The target is a ketosteroid isomerase-like protein from Actinomycetes.

Target sequence: MSSAEQVVRTYFDALEAQDLATVAAALAEDVVWHQPGANRFSGVQRGATAVGAMIAGMTEISGGSFALTVTAPLLVNDDTVAAHIHFSASRDGATLDQDGIDVLKVTDGKISEVWLFSADQPAEDAFWG

Starting binder: RKFTIEDVYKLAEELLNEGIITKKDVEALKEFFKEFGLEDDSPEIQGVMNFLIDIRALKNKQQ

A model of the two together, with the target as the first chain:
Amino acid sequence: MSSAEQVVRTYFDALEAQDLATVAAALAEDVVWHQPGANRFSGVQRGATAVGAMIAGMTEISGGSFALTVTAPLLVNDDTVAAHIHFSASRDGATLDQDGIDVLKVTDGKISEVWLFSADQPAEDAFWG
Amino acid sequence: RKFTIEDVYKLAEELLNEGIITKKDVEALKEFFKEFGLEDDSPEIQGVMNFLIDIRALKNKQQ
């Protein structure tokens, strides 16, 4: 298992366990995170603390129901990892339940940049608002 | 008790003084609240507060 793959596996294991402090510890201090679409969380978040706060916000407004899992073996190209994921949440009687892809770059043993690609962007945008 | 944005900023400053987060982290957190229009009654604030508490606890265990 490559070092990039190990870093990303640690990150996803923590995220699946909703251990957001460990998630943030896996991110570079200056991580750049690209959230797709046109919803309240969309755009570029910079810094491990801001990214952790974003995920904590998603979790809180969904009453703790936000969940993300890796659904296929990680795909590795040098220091870049592609992950097939599934994520779900419930809020205010609405549900989000879809697949996506995270692309994660690893630099110096930390995740340094992330892009999310969502299978149903309109549904995601409507759900987060 | 229900946390406010002021409570978040106070804890963020404590984490900064303890070397757990940086000035850039504090500014990014402020920008996050401003950009998303979060107010004291926004439920996200409770999640953010719990997150900051947890990162301090994690750093303390590593000592």

Every structure and effect on binding described here is a computer prediction, presumably a reasonable guess, and none has been measured.

The first variant edits the binder's third helix with P43N, G47H and V48F, for a large predicted loss. In the starting design, which is the parent, P43 and G47 only graze the target near E60, while V48 rests against the target's A53. The variant cannot be placed reliably, so its new contacts are unknown. Histidine and phenylalanine may be too bulky so close to the target's helix.

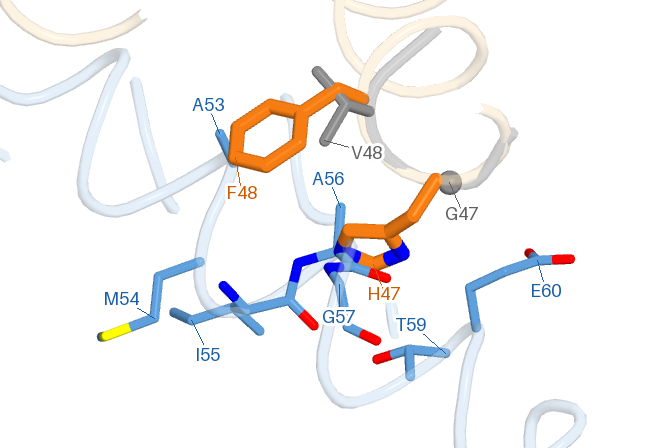
G47H and V48F laid onto the parent's pose near the target's A53, A56 and E60, with old side chains gray, new ones orange and target residues blue. Dashes in these pictures mark polar contacts in a single prediction; the text goes by what most predictions agree on, which may be fewer bonds.

N17K, Q46R and F51M together bring a large predicted loss. The parent's N17 has no lasting contact and Q46 leans on the target's E60, but F51 covers a broad patch: the target's L20, A24, T49, G52, A53 and A56. Such small, mostly nonpolar residues suit a flat ring, which flexible methionine may replace poorly. No dependable pose emerges to check this.

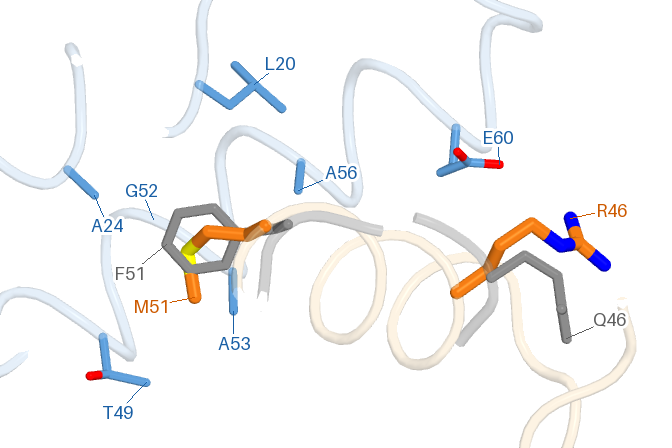
F51M and Q46R, with the target's L20, A24, T49, A53 and E60.

With A28E, F32Y and I55L, the predicted gain is large. On the binder's second helix, A28 hardly reaches the target, whereas E28 lies against the target's R46, a fitting neighbor for an acid. Y32 keeps the old ring's contacts with the target's A53 and M54 and extends to Q45, whose polar side chain may suit the added hydroxyl. L55, like I55, rests on the target's A21. The credit cannot be divided, and all three edits enter the new parent.

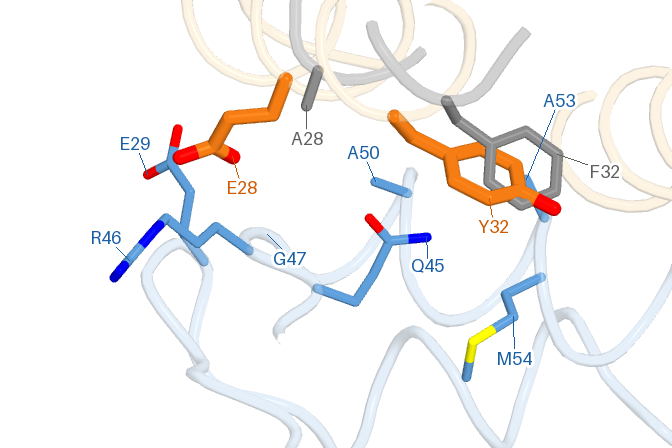
F32Y and A28E, with the target's Q45, R46, A53 and M54.

Next come F36W, P43Q and G47K, and a large predicted loss. In the parent, F36 lies along the target's F41, S42 and G43, and P43 touches the target's I61. The variant finds no settled position. Tryptophan might crowd that loop, or the larger side chains at 43 and 47 might obstruct the binder's third helix.

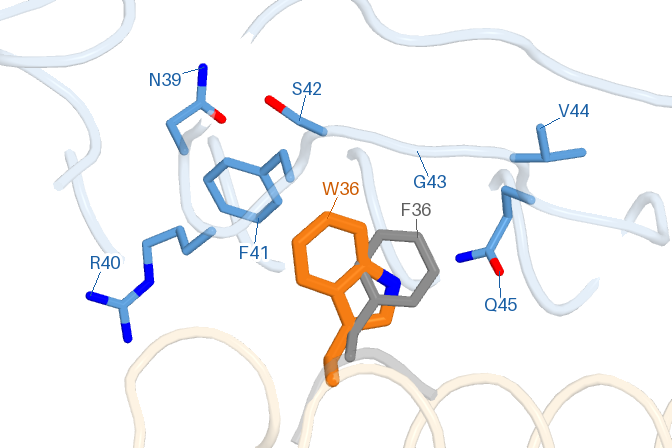
F36W laid onto the parent's pose beside the target's F41, S42 and G43.

A large predicted loss follows E28K, L29E and D54K. The placement is uncertain, but lysine at 28 would put a positive charge where glutamate meets the target's R46. The binder's L29 and D54 have only marginal target contacts, though charging L29 could also disturb the binder's own core.

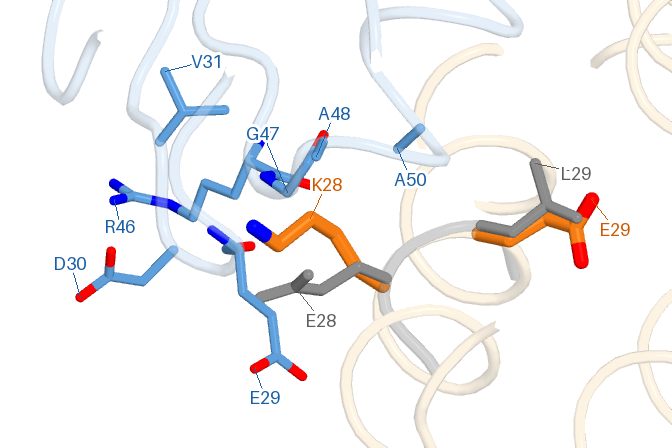
E28K and L29E laid onto the parent's pose near the target's R46 and A50.

The combination of E28N, F36H and L55P gives a large predicted loss. N28 still touches the target's R46. H36 keeps the contact with the target's F41 and adds hydrogen bonds to Q45 and the backbone of R40. However, P55 loses touch with the target's A21, and the binder's F51 slips off the target's L20. Proline probably distorts the third helix, and the new hydrogen bonds do not rescue the variant.

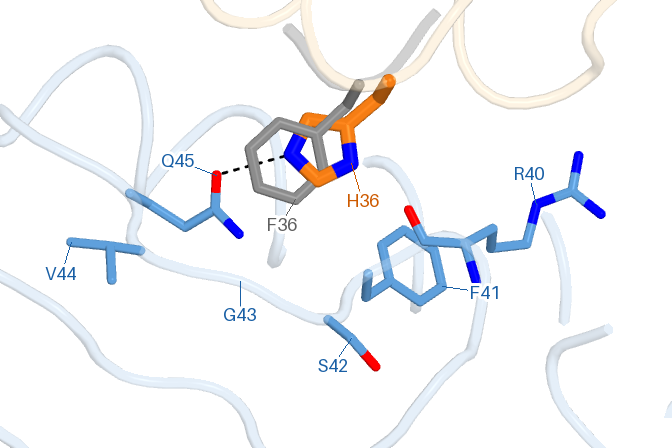
F36H, with the target's R40, F41 and Q45.

T22S, E44D and Q46K look conservative, yet the predicted loss is large. In the parent, the binder's T22 hydrogen-bonds to the target's E29, Q46 meets the target's E60, and E44 forms a salt bridge with the target's R40. Serine keeps a hydroxyl, but aspartate is shorter than glutamate and may not reach the arginine. With no reliable pose, that remains an inference.

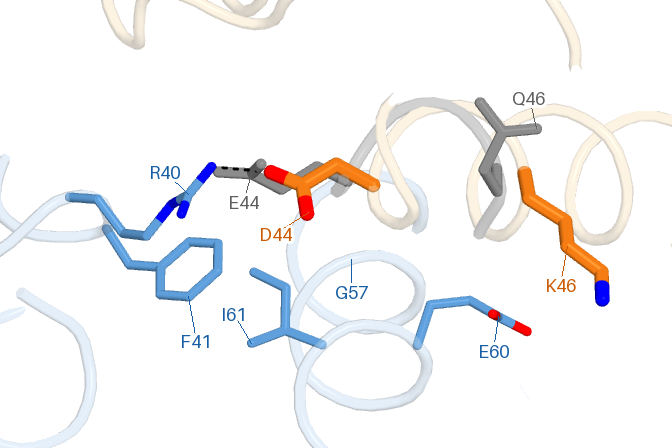
E44D and Q46K, with the target's R40, F41 and E60.

For E35S, E44N and L55K, the result is a large predicted loss. The binder's E35 only skims the target's V44, so the other edits are likelier causes. Asparagine lacks the charge that pairs with the target's R40, and lysine brings a charge to the nonpolar contact with its A21. The model cannot settle on an arrangement.

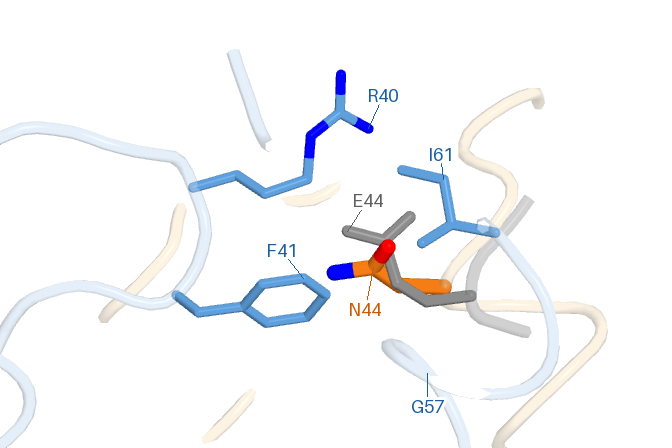
E44N, with the target's R40, F41, G57 and I61.

Introducing P43L, E44Y and F51L leads to a large predicted loss and leaves the pose unresolved. Tyrosine cannot form the salt bridge to the target's R40. Leucine at 51 stays hydrophobic, but it is smaller and branched, and probably covers less of the surface around the target's G52 and A53.

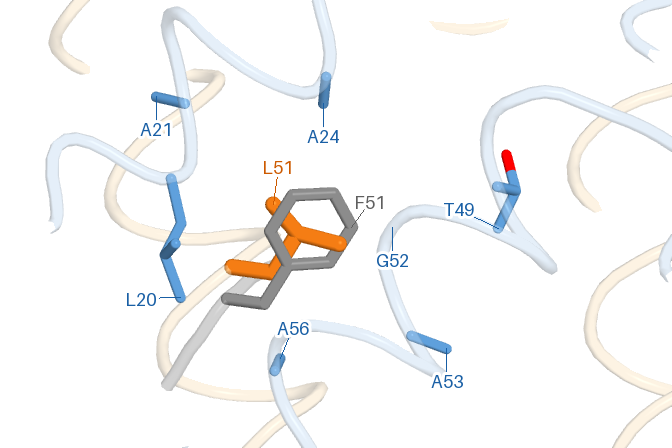
F51L, with the target's L20, A24, G52 and A53.

K24Q, Y32Q and F51W produce a large predicted loss. The binder's K24 is peripheral, while glutamine at 32 removes the ring that lies on the target's A53 and M54. Tryptophan keeps position 51 aromatic but may be too wide for the site. No trustworthy structure is available to separate these explanations.

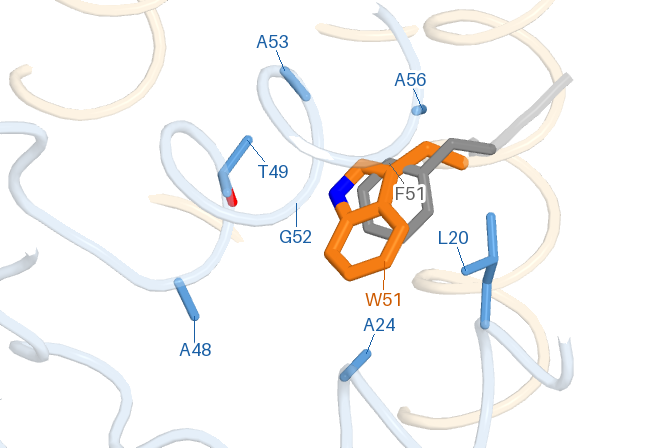
F51W, with the target's L20, A24, T49 and A53.

The variant carrying D25T, F51L and L58I shows a large predicted loss, without a firm placement. The parent's D25 touches the target's T49, and L58 touches its A21. Both replacements branch close to the backbone, which helices tolerate less well. Still, F51L has now lost with different companions, adding to the suspicion that the ring matters.

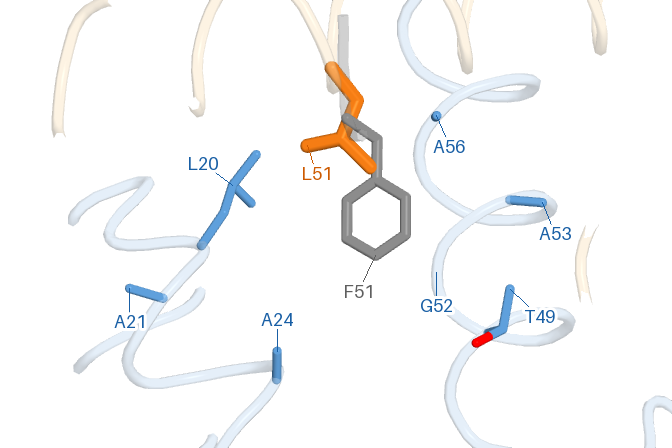
F51L, with the target's A21, T49, A53 and A56.

P43N, D54L and L55M add up to a large predicted loss. In the parent, P43 meets the target's I61, while L55 and, faintly, D54 meet its A21. The variant has no clear pose, and these modest contacts do not explain the size of the loss. Proline often helps start a helix, so removing it may affect the binder's shape.

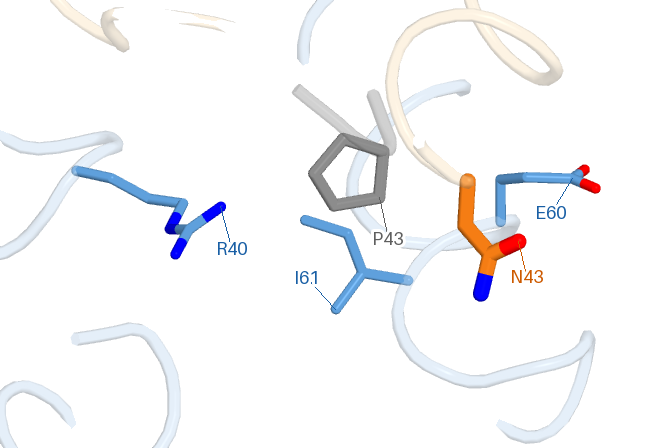
P43N, with the target's R40, E60 and I61.

Combining D25Y, F36L and L58Y yields a large predicted loss. The tyrosines add bulk where the parent already touches the target's T49 and A21, and leucine replaces the ring beside the target's F41. Crowding is plausible, though the variant's position is too uncertain to show it.

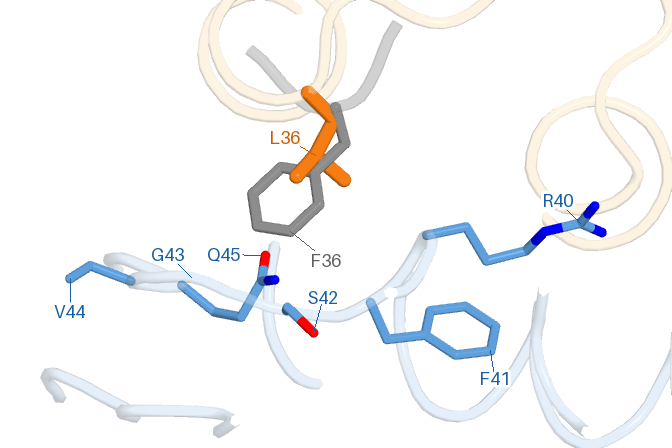
F36L, with the target's F41, S42 and G43.

K2Y, T22S and D25A deliver a predicted gain. The binder's position 2 has no stable target contact before or after, and S22 preserves the hydrogen bond to the target's E29. D25 had held a negative charge close to that same glutamate. Alanine removes it while keeping only a light touch on the target's T49. Relieving repulsion without adding bulk is the likeliest explanation, although no variant isolates it. This becomes the parent.

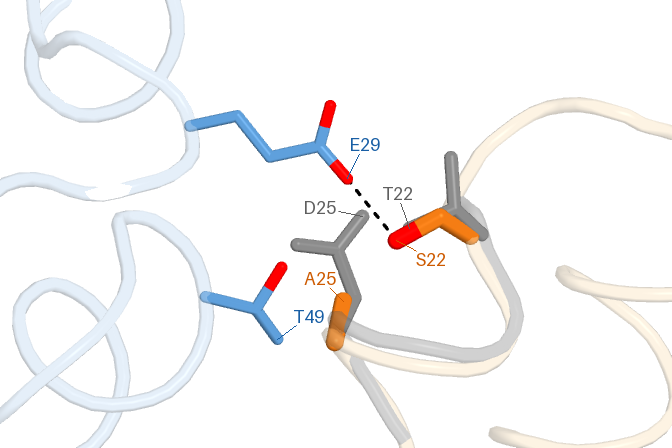
D25A and T22S, with the target's E29 and T49.

F3Y, A57D and L58T leave predicted binding essentially unchanged. The binder's positions 3 and 57 stay clear of the target, and T58 touches the target's A21 as leucine did, so that contact apparently does not require leucine. The binder's D54 now sits near the target's like-charged D19. The parent is kept.

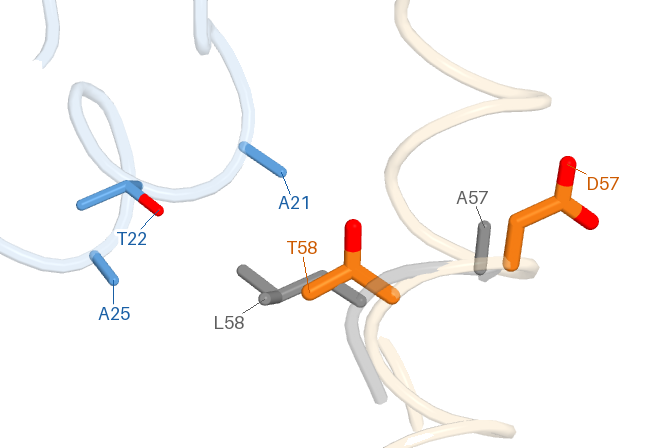
L58T and A57D, with the target's A21, T22 and A25.

A large predicted loss comes with E28Y, Y32L and L52K. The variant, which cannot be positioned with confidence, gives up both the acid beside the target's R46 and the ring spanning its Q45, A53 and M54. The binder's L52 scarcely contacts the target, but a lysine there might unsettle the fold.

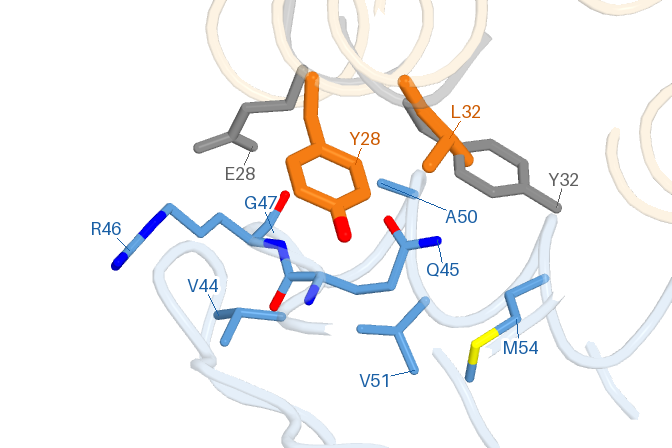
Y32L and E28Y laid onto the parent's pose near the target's Q45, R46 and M54.

Replacing three side chains with alanine, in F36A, L38A and V48A, gives a predicted gain. A36 gives up the target's F41, S42, G43 and Q45 and just brushes R40. A48 retains only a faint contact with the target's A53, and position 38 has no regular partner either way. Elsewhere, the binder's E44 leaves the target's F41, G57 and I61 but keeps its salt bridge, while P43 gains a contact with the target's E60 and N50 hydrogen-bonds to it. Smaller side chains may let the third helix settle more favorably. All three alanines carry forward.

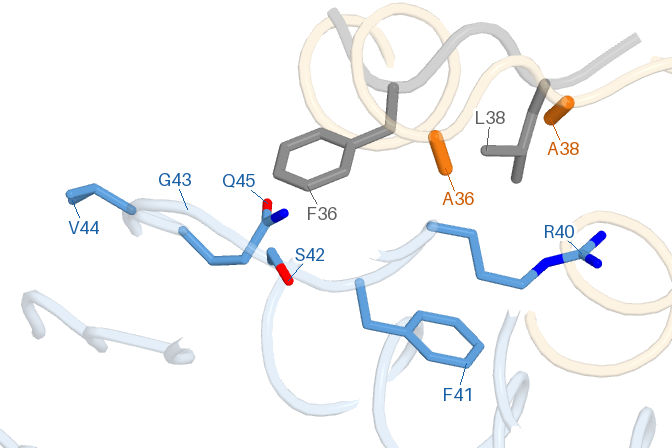
F36A and L38A, with the target's R40, F41, S42 and G43.

Q46R, F51H and L52V result in a predicted loss. R46 on the binder adds a salt bridge to the target's E60, and H51 hydrogen-bonds to the backbone of the target's T49. But the smaller, more polar ring keeps G52 and A53 while losing L20 and A24. The binder also loses its weak contact at 52, the S22 hydrogen bond and L58's contact with the target's A21. The new polar bonds seem unable to repay the lost nonpolar coverage.

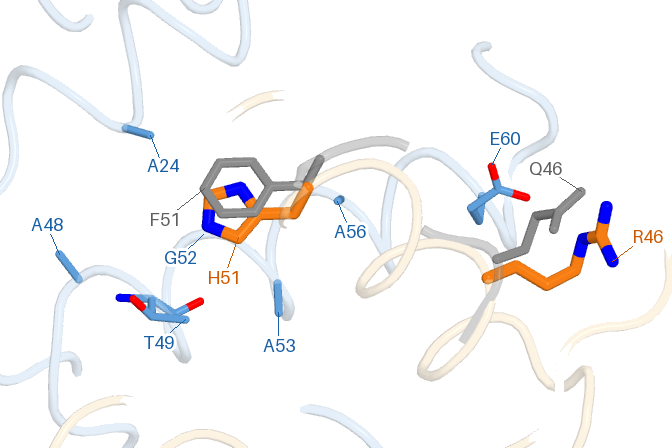
F51H and Q46R, with the target's A24, T49, A53 and E60.

E28W, L29K and F51L cause a large predicted loss, with no convincing pose. The edits remove the acid next to the target's R46, charge the binder's L29 position and take the ring off the patch around the target's A53. Each position has featured in earlier losses, so the blame cannot be assigned.

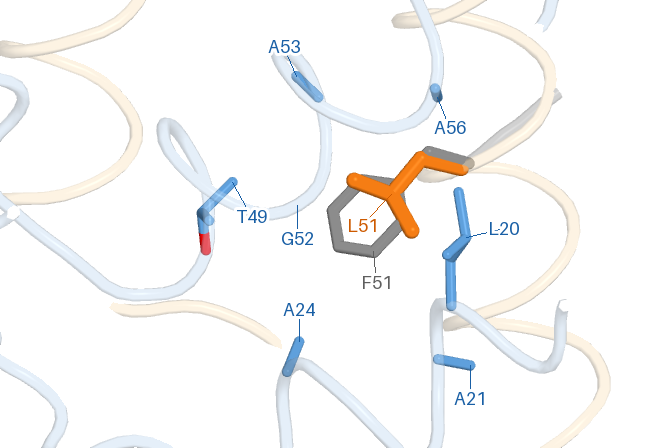
F51L laid onto the parent's pose near the target's L20, A24 and A53.

The best design overall carries K2Y, T22S, D25A, A28E, F32Y, F36A, L38A, V48A and I55L. It is a large predicted gain over the start, with a confidently modelled interface.

Final binder: RYFTIEDVYKLAEELLNEGIISKKAVEELKEYFKEAGAEDDSPEIQGAMNFLIDLRALKNKQQ

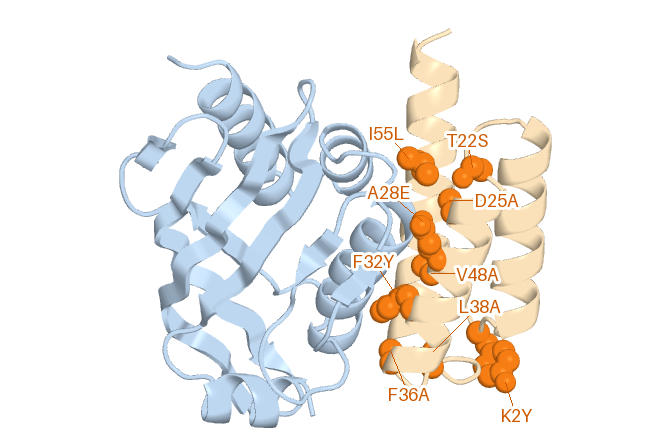
The final complex, with the target pale blue, the binder pale orange and side chains that differ from the start as orange spheres.

The predictions favor an interface built around aromatic rings: the binder's F51 on the target's L20, A24, T49, G52 and A53, and its Y32 across the target's Q45, A53 and M54. Around them, they favor glutamates at binder positions 28 and 44, facing the target's R46 and R40, and a hydroxyl at 22 for the target's E29. The binder's P43, Q46 and N50 meet the target's E60, while leucine or threonine at 58 serves for its A21. Alanine appears to suit binder positions 25, 36 and 48.

Because edits always came in groups, these preferences are inferences. They argue against replacing F51 or Y32, shortening or neutralizing E44, putting an acid at 25 near the target's E29, adding bulk at 47 or 48, and placing proline inside the third helix. Extra hydrogen bonds and salt bridges bring no predicted gain in the variants where F51's nonpolar coverage shrinks.